Mutations in a minibinder against SUKH-1

The target is the SMI1/KNR4 family protein SUKH-1 from Weeksellaceae.

Target sequence: MTVEYLKIFLKYPRIDEDINKGVPEKEIELLEQAYNNSKPFPKVLKELIFLAGNYCFAVDYSIYDSPFEMQDQERLELLELHKLIIPRPFFFICLASYGLPLFIFLDEGDNPSLNQLEENPIPEKYFRRVNGTLPELIKLRISNHLKGFSMF

Starting binder sequence: SKEEVDELEEEAEDFIENIDELEIVKIIQKQDNLLLSVQELKKEFKDDEEVVEKLEEIFDELIEVAKEKLGGFSSEALEEFAN

This is the structural model for those sequences.
Amino acid sequence: MTVEYLKIFLKYPRIDEDINKGVPEKEIELLEQAYNNSKPFPKVLKELIFLAGNYCFAVDYSIYDSPFEMQDQERLELLELHKLIIPRPFFFICLASYGLPLFIFLDEGDNPSLNQLEENPIPEKYFRRVNGTLPELIKLRISNHLKGFSMF
Amino acid sequence: SKEEVDELEEEAEDFIENIDELEIVKIIQKQDNLLLSVQELKKEFKDDEEVVEKLEEIFDELIEVAKEKLGGFSSEALEEFAN
Repeated sequence: MTVEYLKIFLKYPRIDEDINKGVPEKEIELLEQAYNNSKPFPKVLKELIFLAGNYCFAVDYSIYDSPFEMQDQERLELLELHKLIIPRPFFFICLASYGLPLFIFLDEGDNPSLNQLEENPIPEKYFRRVNGTLPELIKLRISNHLKGFSMF
Repeated sequence: SKEEVDELEEEAEDFIENIDELEIVKIIQKQDNLLLSVQELKKEFKDDEEVVEKLEEIFDELIEVAKEKLGGFSSEALEEFAN
């Protein structure tokens, strides 16, 4: 896979003892079938999963054992707790401050802006735009760590 | 229309009855479509308490299906590569 957006992970495939663990391209196709009606994911998301889909040192999983467990459980929480179906293809990236998920819409090009789920989401207002993209978030977190600050 | 609500109820019941014959990706796709239909019809009939109550029952039943069949999809699909 040609890496365009997440080249930072080629430069930093690990931080201290934390090593990114990726997923083969073949397995990404299954996720595309399930979550994007068999359309390609945004390129930045394909790169994230390929380079760090099983474990990413720059992503907060909170109480979950893996990013895919996080994906499953946060999707179920939308339905069970909030009684909400998001009417566009989307993918959770990580948890942000206060445990609210960050996600992207899969229909906004190859490097979409990040979104944050509202605390009490309803169909008329379930998210807010975050001023930034996934590569920018990752770069900031790595930069913080290299300066001796907390990554999260 | 109220005919669409009756059709949705029948579709949801048929989906639930036959769910074990479907591949997991198909289950996900059908579940999403049914839940979206419930959400849209709740908007249309927001002032009809009886219809809204029926739609909420369909939504809740579909949620129980999601918990049972889909609660581990992403992690199970990729479990082989987690080790």

All structures and binding effects described here are computed, and none has been measured.

Is the F81I variant predicted to bind the target more tightly than the starting design does?

Result: No, about as tightly. In the binder's third helix, Phe81 rests against target Pro24 and Glu27. Isoleucine keeps both contacts and adds target Val23, so an aromatic ring seems unnecessary here. The mutation is not carried forward.

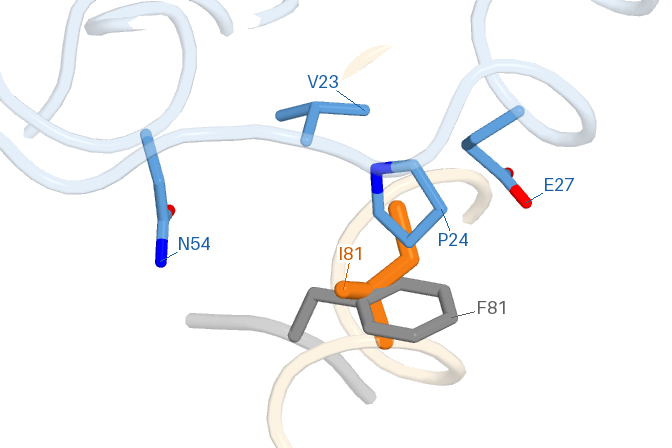
F81I is shown with target Val23, Pro24, Glu27 and Asn54, with the old side chain gray, the new one orange and target residues blue. Each close-up shows one of several predicted models, with close polar atoms joined by dashes; the text goes by what most predictions agree on, which may be fewer bonds.

Is predicted binding enhanced by A82L?

Result: No, it is greatly diminished. Ala82, in the binder's terminal loop, only grazes target Asn54, yet with leucine the binder has no reliable placement on the target. There may be too little room for a larger side chain. Ala82 stays.

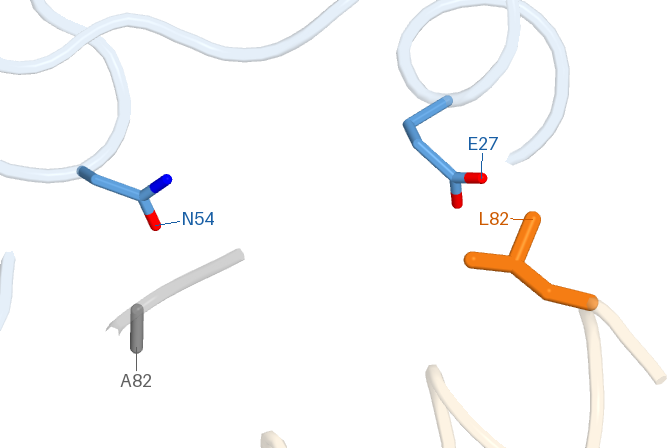
A82L is overlaid on the earlier pose, near target Glu27 and Asn54.

Going by the predictions, is A77G something I'd regret ordering?

Result: Probably; modelled binding gets worse. Binder Ala77 brushes target Glu27 and Leu30, and the glycine variant cannot be docked with confidence. Such light contacts explain little, but glycine's flexibility may destabilize the third helix. Alanine is retained.

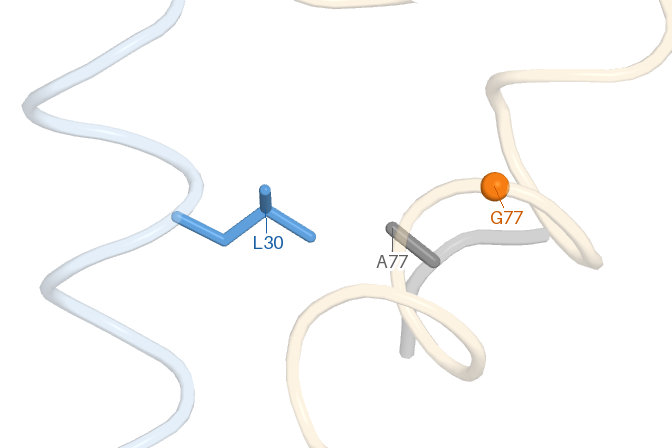
A77G is superimposed on the earlier pose beside target Leu30.

Does L35H leave the binder's predicted affinity intact?

Result: No, computed affinity drops sharply. Leu35, in the binder's second helix, nestles against target Leu79 and Ile85. With histidine, no convincing complex emerges, plausibly because a polar ring suits these hydrophobic neighbors poorly. The mutation is dropped.

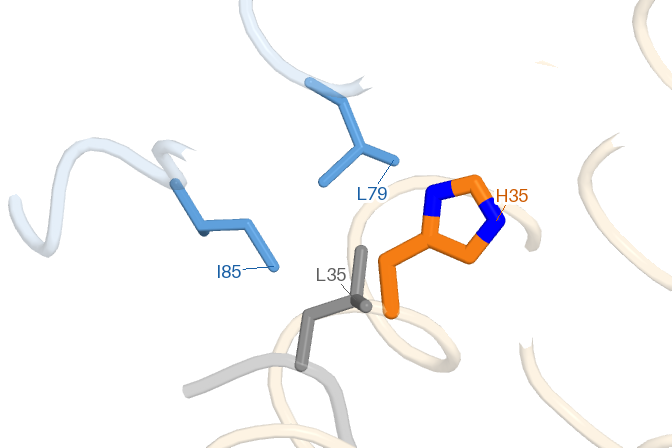
L35H appears with target Leu79 and Ile85.

After G72N, how well is this binder expected to bind?

Result: Probably better than before. Gly72, in the binder's third helix, makes only glancing contact with target Asp72, while asparagine lightly touches both that residue and target Gln73. These contacts do not clearly explain the gain, though replacing glycine may steady the helix. This variant becomes the best design so far.

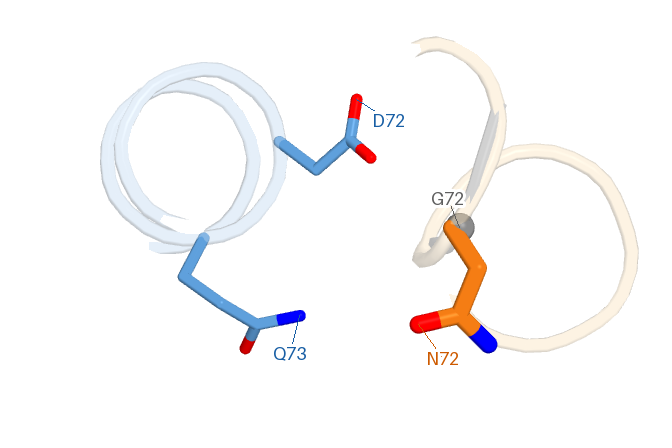
Binder mutation G72N is shown beside target Asp72 and Gln73.

Is the Q39I variant predicted to bind more tightly than the best design so far?

Result: No, much less tightly. Gln39, in the binder's second helix, hydrogen-bonds to the backbone of target Ile85 and lies against target Ile85 and Pro123. Isoleucine's side chain cannot form that bond, which may be why the binding arrangement becomes uncertain. Gln39 stays.

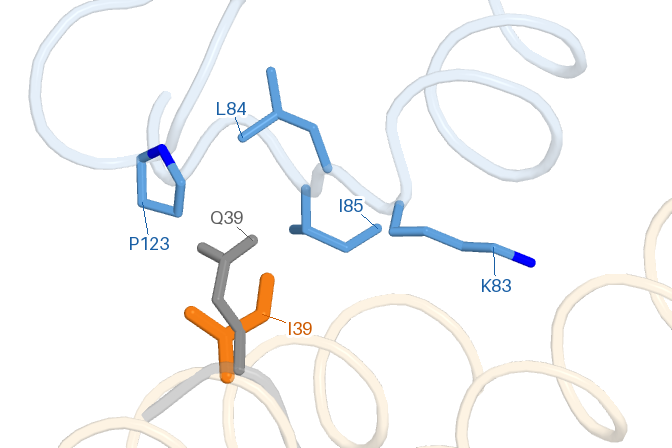
Q39I is overlaid on the earlier pose with target Lys83, Leu84, Ile85 and Pro123.

Is modelled binding enhanced by L35V?

Result: No, it is severely diminished, and the variant finds no dependable pose. Valine is hydrophobic, but it is shorter than leucine and less favorable in a helix. It may fail to reach target Leu79 and Ile85 as binder Leu35 does, suggesting that shape matters along with hydrophobicity. Leucine is kept.

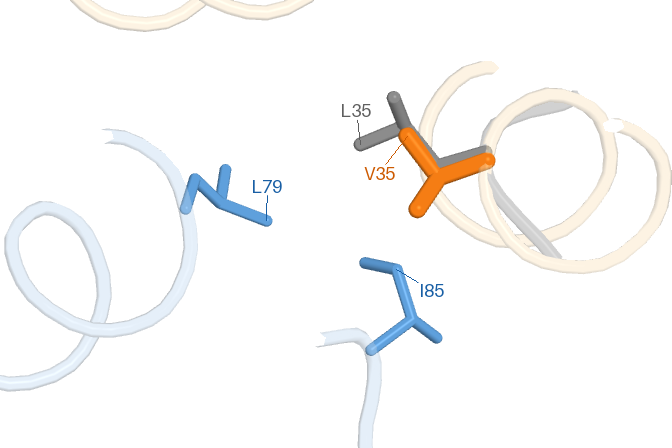
L35V is placed on the earlier pose next to target Leu79 and Ile85.

Would I regret ordering V25I, as far as predicted binding goes?

Result: No, it improves computed binding. Val25, in the binder's second helix, touches target Gln33. Isoleucine, one carbon larger, also reaches Leu30 and Ala34 on the same target helix, probably covering more nonpolar surface. V25I joins G72N in the best design so far.

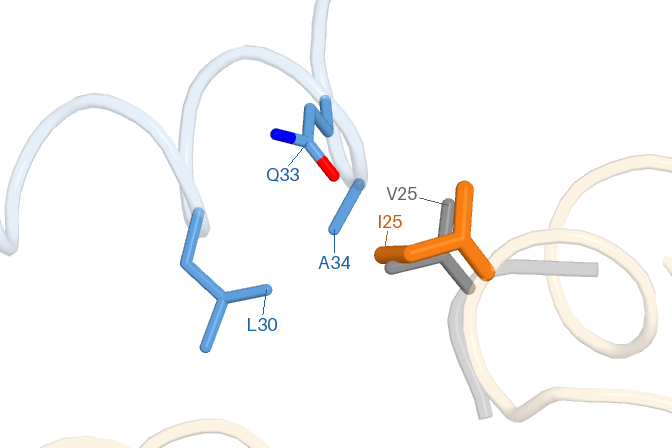
V25I is shown with target Leu30, Gln33 and Ala34.

Does L78F leave the computed affinity unchanged?

Result: No, predicted affinity actually increases. Leu78, in the binder's third helix, sits against target Glu27, Leu31 and Phe68. Phenylalanine keeps these and adds target Val23, so its ring appears to fill this largely hydrophobic site better. Nearby, binder Ser74 trades a hydrogen bond with target Tyr35 for one with the backbone of target Phe68. L78F is carried forward with G72N and V25I.

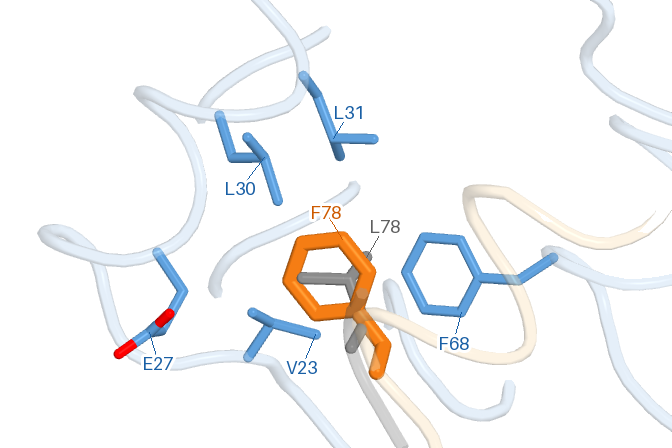
L78F appears among target Val23, Glu27, Leu30, Leu31 and Phe68.

After L35D, how well is the binder predicted to bind?

Result: Probably far less well than before. The fit of binder Leu35 against target Leu79 and Ile85 gives way to an uncertain complex. Aspartate is short and its charge is costly to bury, so it likely combines the drawbacks of valine and histidine. The mutation is discarded.

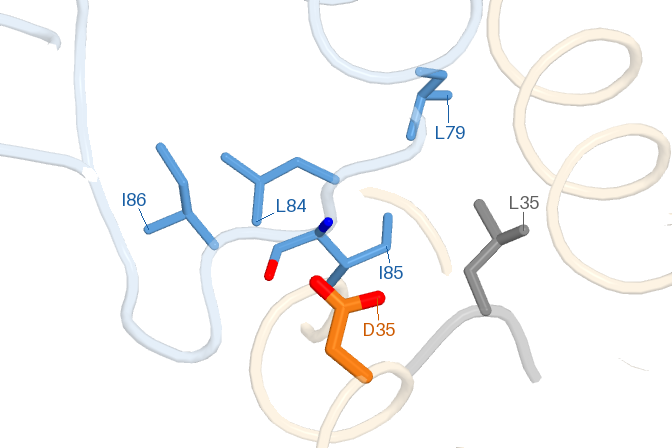
L35D is overlaid on the earlier pose with target Leu79, Leu84, Ile85 and Ile86.

Is the Q39D variant expected to bind more tightly than the best design so far?

Result: No, far less tightly, and its position on the target is unresolved. Aspartate is shorter than binder Gln39 and lacks its amide hydrogen-bond donor, so it probably cannot keep the link to the backbone of target Ile85. Glutamine remains.

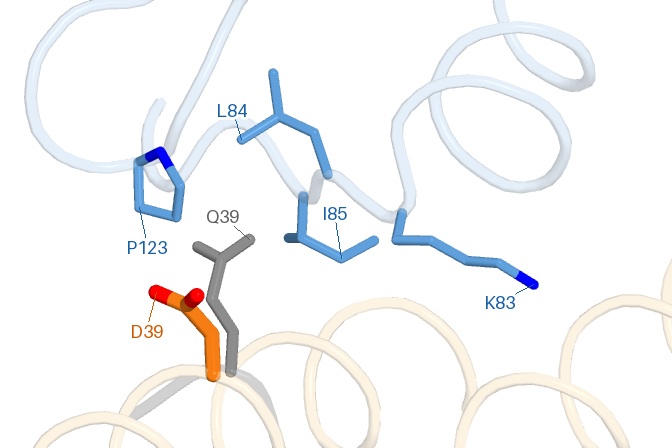
Q39D is set on the earlier pose beside target Lys83, Leu84, Ile85 and Pro123.

Is computed binding enhanced by Q39R?

Result: No, it is strongly diminished, with no trustworthy bound structure. Arginine can donate hydrogen bonds, but it is longer than glutamine and charged, and may not fit beside target Ile85 and Pro123. Together with isoleucine and aspartate, it points to a need for a neutral amide of glutamine's reach. Binder Gln39 is kept.

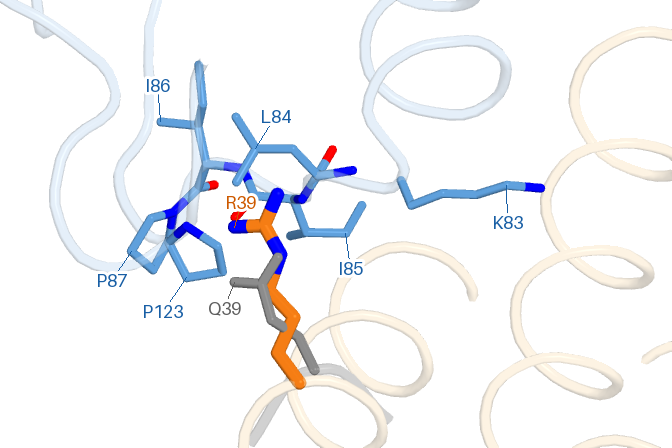
Q39R is superimposed on the earlier pose with target Lys83 through Pro87 and Pro123.

Is S75E a mutation I'd regret ordering, judging by modelled binding?

Result: Probably; predicted binding gets much worse. Ser75, in the binder's third helix, touches target Phe68 and makes both side-chain and backbone hydrogen bonds to target Asp72. Glutamate keeps only the backbone bond and brings a negative charge near target Glu69 and Asp72, where repulsion is likely. Binder Gly71 also loses its backbone bond to target Gln73, and binder Phe78 loses contact with target Glu27 and Leu31. Serine stays.

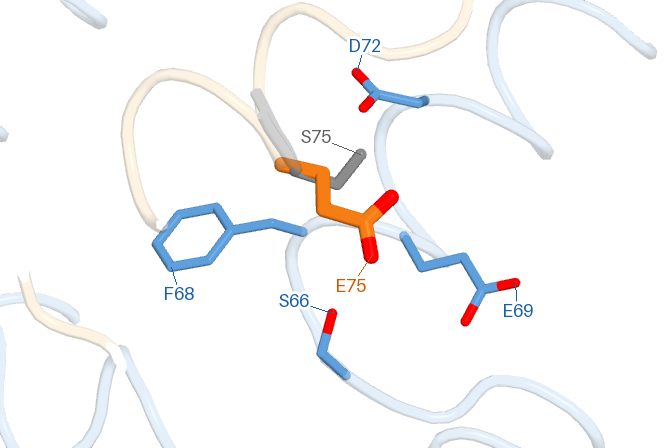
S75E is shown with target Ser66, Phe68, Glu69 and Asp72.

Does I63T leave the predicted affinity intact?

Result: No, modelled affinity falls steeply. Ile63, in the binder's third helix, lies against target Leu79 and Glu80, and so does threonine, so the local contacts do not explain the loss. Elsewhere, binder Phe73 leaves target Leu30, Ala34 and Tyr35 for target Phe68, while binder Phe59 picks up target Leu84. The smaller, more polar threonine may change how the helix sits. It is not adopted.

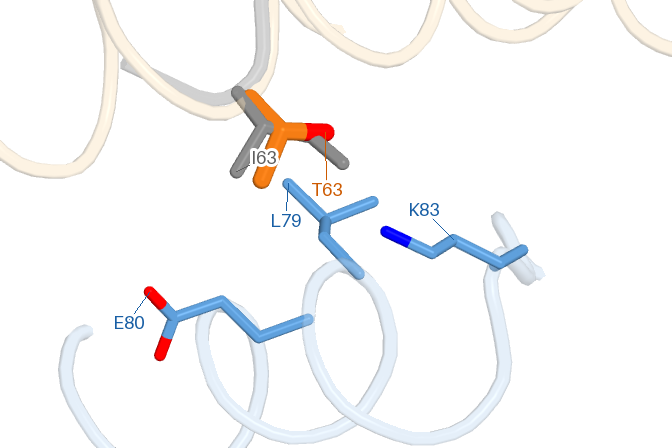
I63T appears beside target Leu79, Glu80 and Lys83.

After F73K, how well does the binder bind in the predictions?

Result: Probably much less well than before. Phe73, in the binder's third helix, presses against target Leu30, Ala34 and Tyr35, and its backbone hydrogen-bonds to target Asp72. Lysine yields no credible docking, presumably because a flexible, charged chain cannot replace a ring on this hydrophobic patch. Phenylalanine is retained.

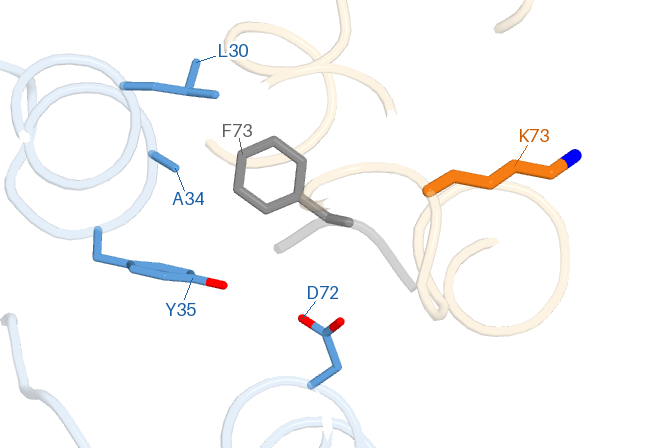
F73K is overlaid on the earlier pose with target Leu30, Ala34, Tyr35 and Asp72.

Is the L36E variant predicted to bind more tightly than the best design so far?

Result: No, much less tightly. Leu36, in the binder's second helix, covers target Ile85 and Pro87. Glutamate would put a charge against these nonpolar side chains, a likely reason the binder can no longer be placed reliably. Leucine stays.

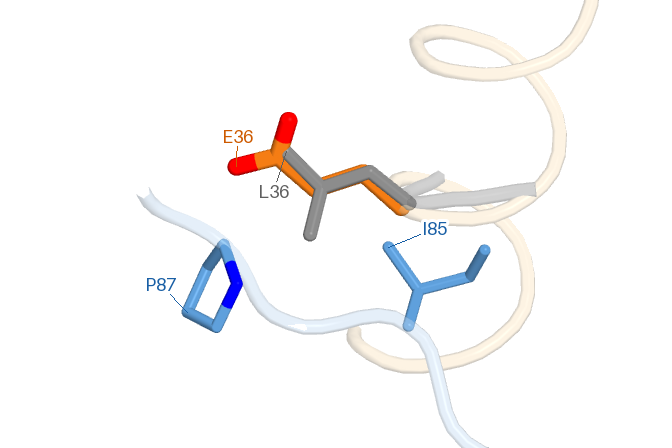
L36E is placed on the earlier pose near target Ile85 and Pro87.

The best design overall is V25I+G72N+L78F. It is predicted to bind far better than the starting design, and its interface is modelled with confidence.

Final binder sequence: SKEEVDELEEEAEDFIENIDELEIIKIIQKQDNLLLSVQELKKEFKDDEEVVEKLEEIFDELIEVAKEKLGNFSSEAFEEFAN

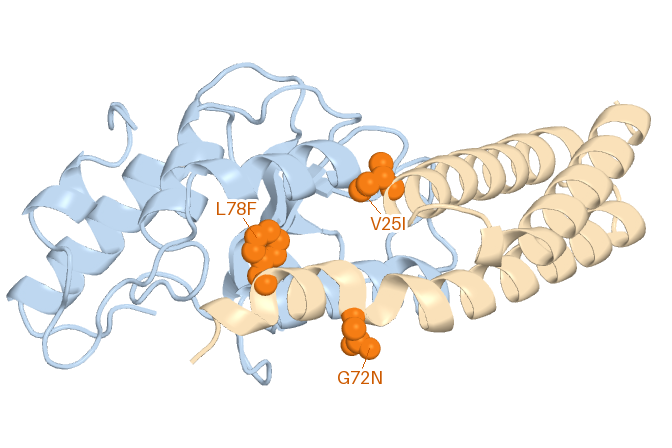
The final complex is shown with the target pale blue, the binder pale orange and the side chains of V25I+G72N+L78F as orange spheres.

The predictions favor well-fitted hydrophobic side chains on two regions of this target. Around target Leu79, Ile85 and Pro87, they favor leucine at binder positions 35 and 36 and isoleucine at 63. Across target Val23, Leu30 to Tyr35 and Phe68, they favor phenylalanine at binder positions 73 and 78 and isoleucine at 25, while position 81 accepts either.

The favored polar anchors are binder Gln39, bonded to the backbone of target Ile85, and binder Ser75, bonded to target Asp72. Binder Ser74 also bonds to that aspartate, and binder Asp60 and Lys67 form salt bridges with target Lys83 and Glu80 respectively, though no variant tests these three positions.

In the binder's third helix, the predictions prefer Asn72 and Ala77 to glycine. They argue against polar, charged or shortened side chains at the main hydrophobic contacts, replacement of binder Gln39, negative charge near target Glu69 and Asp72, and a residue as bulky as leucine at binder position 82.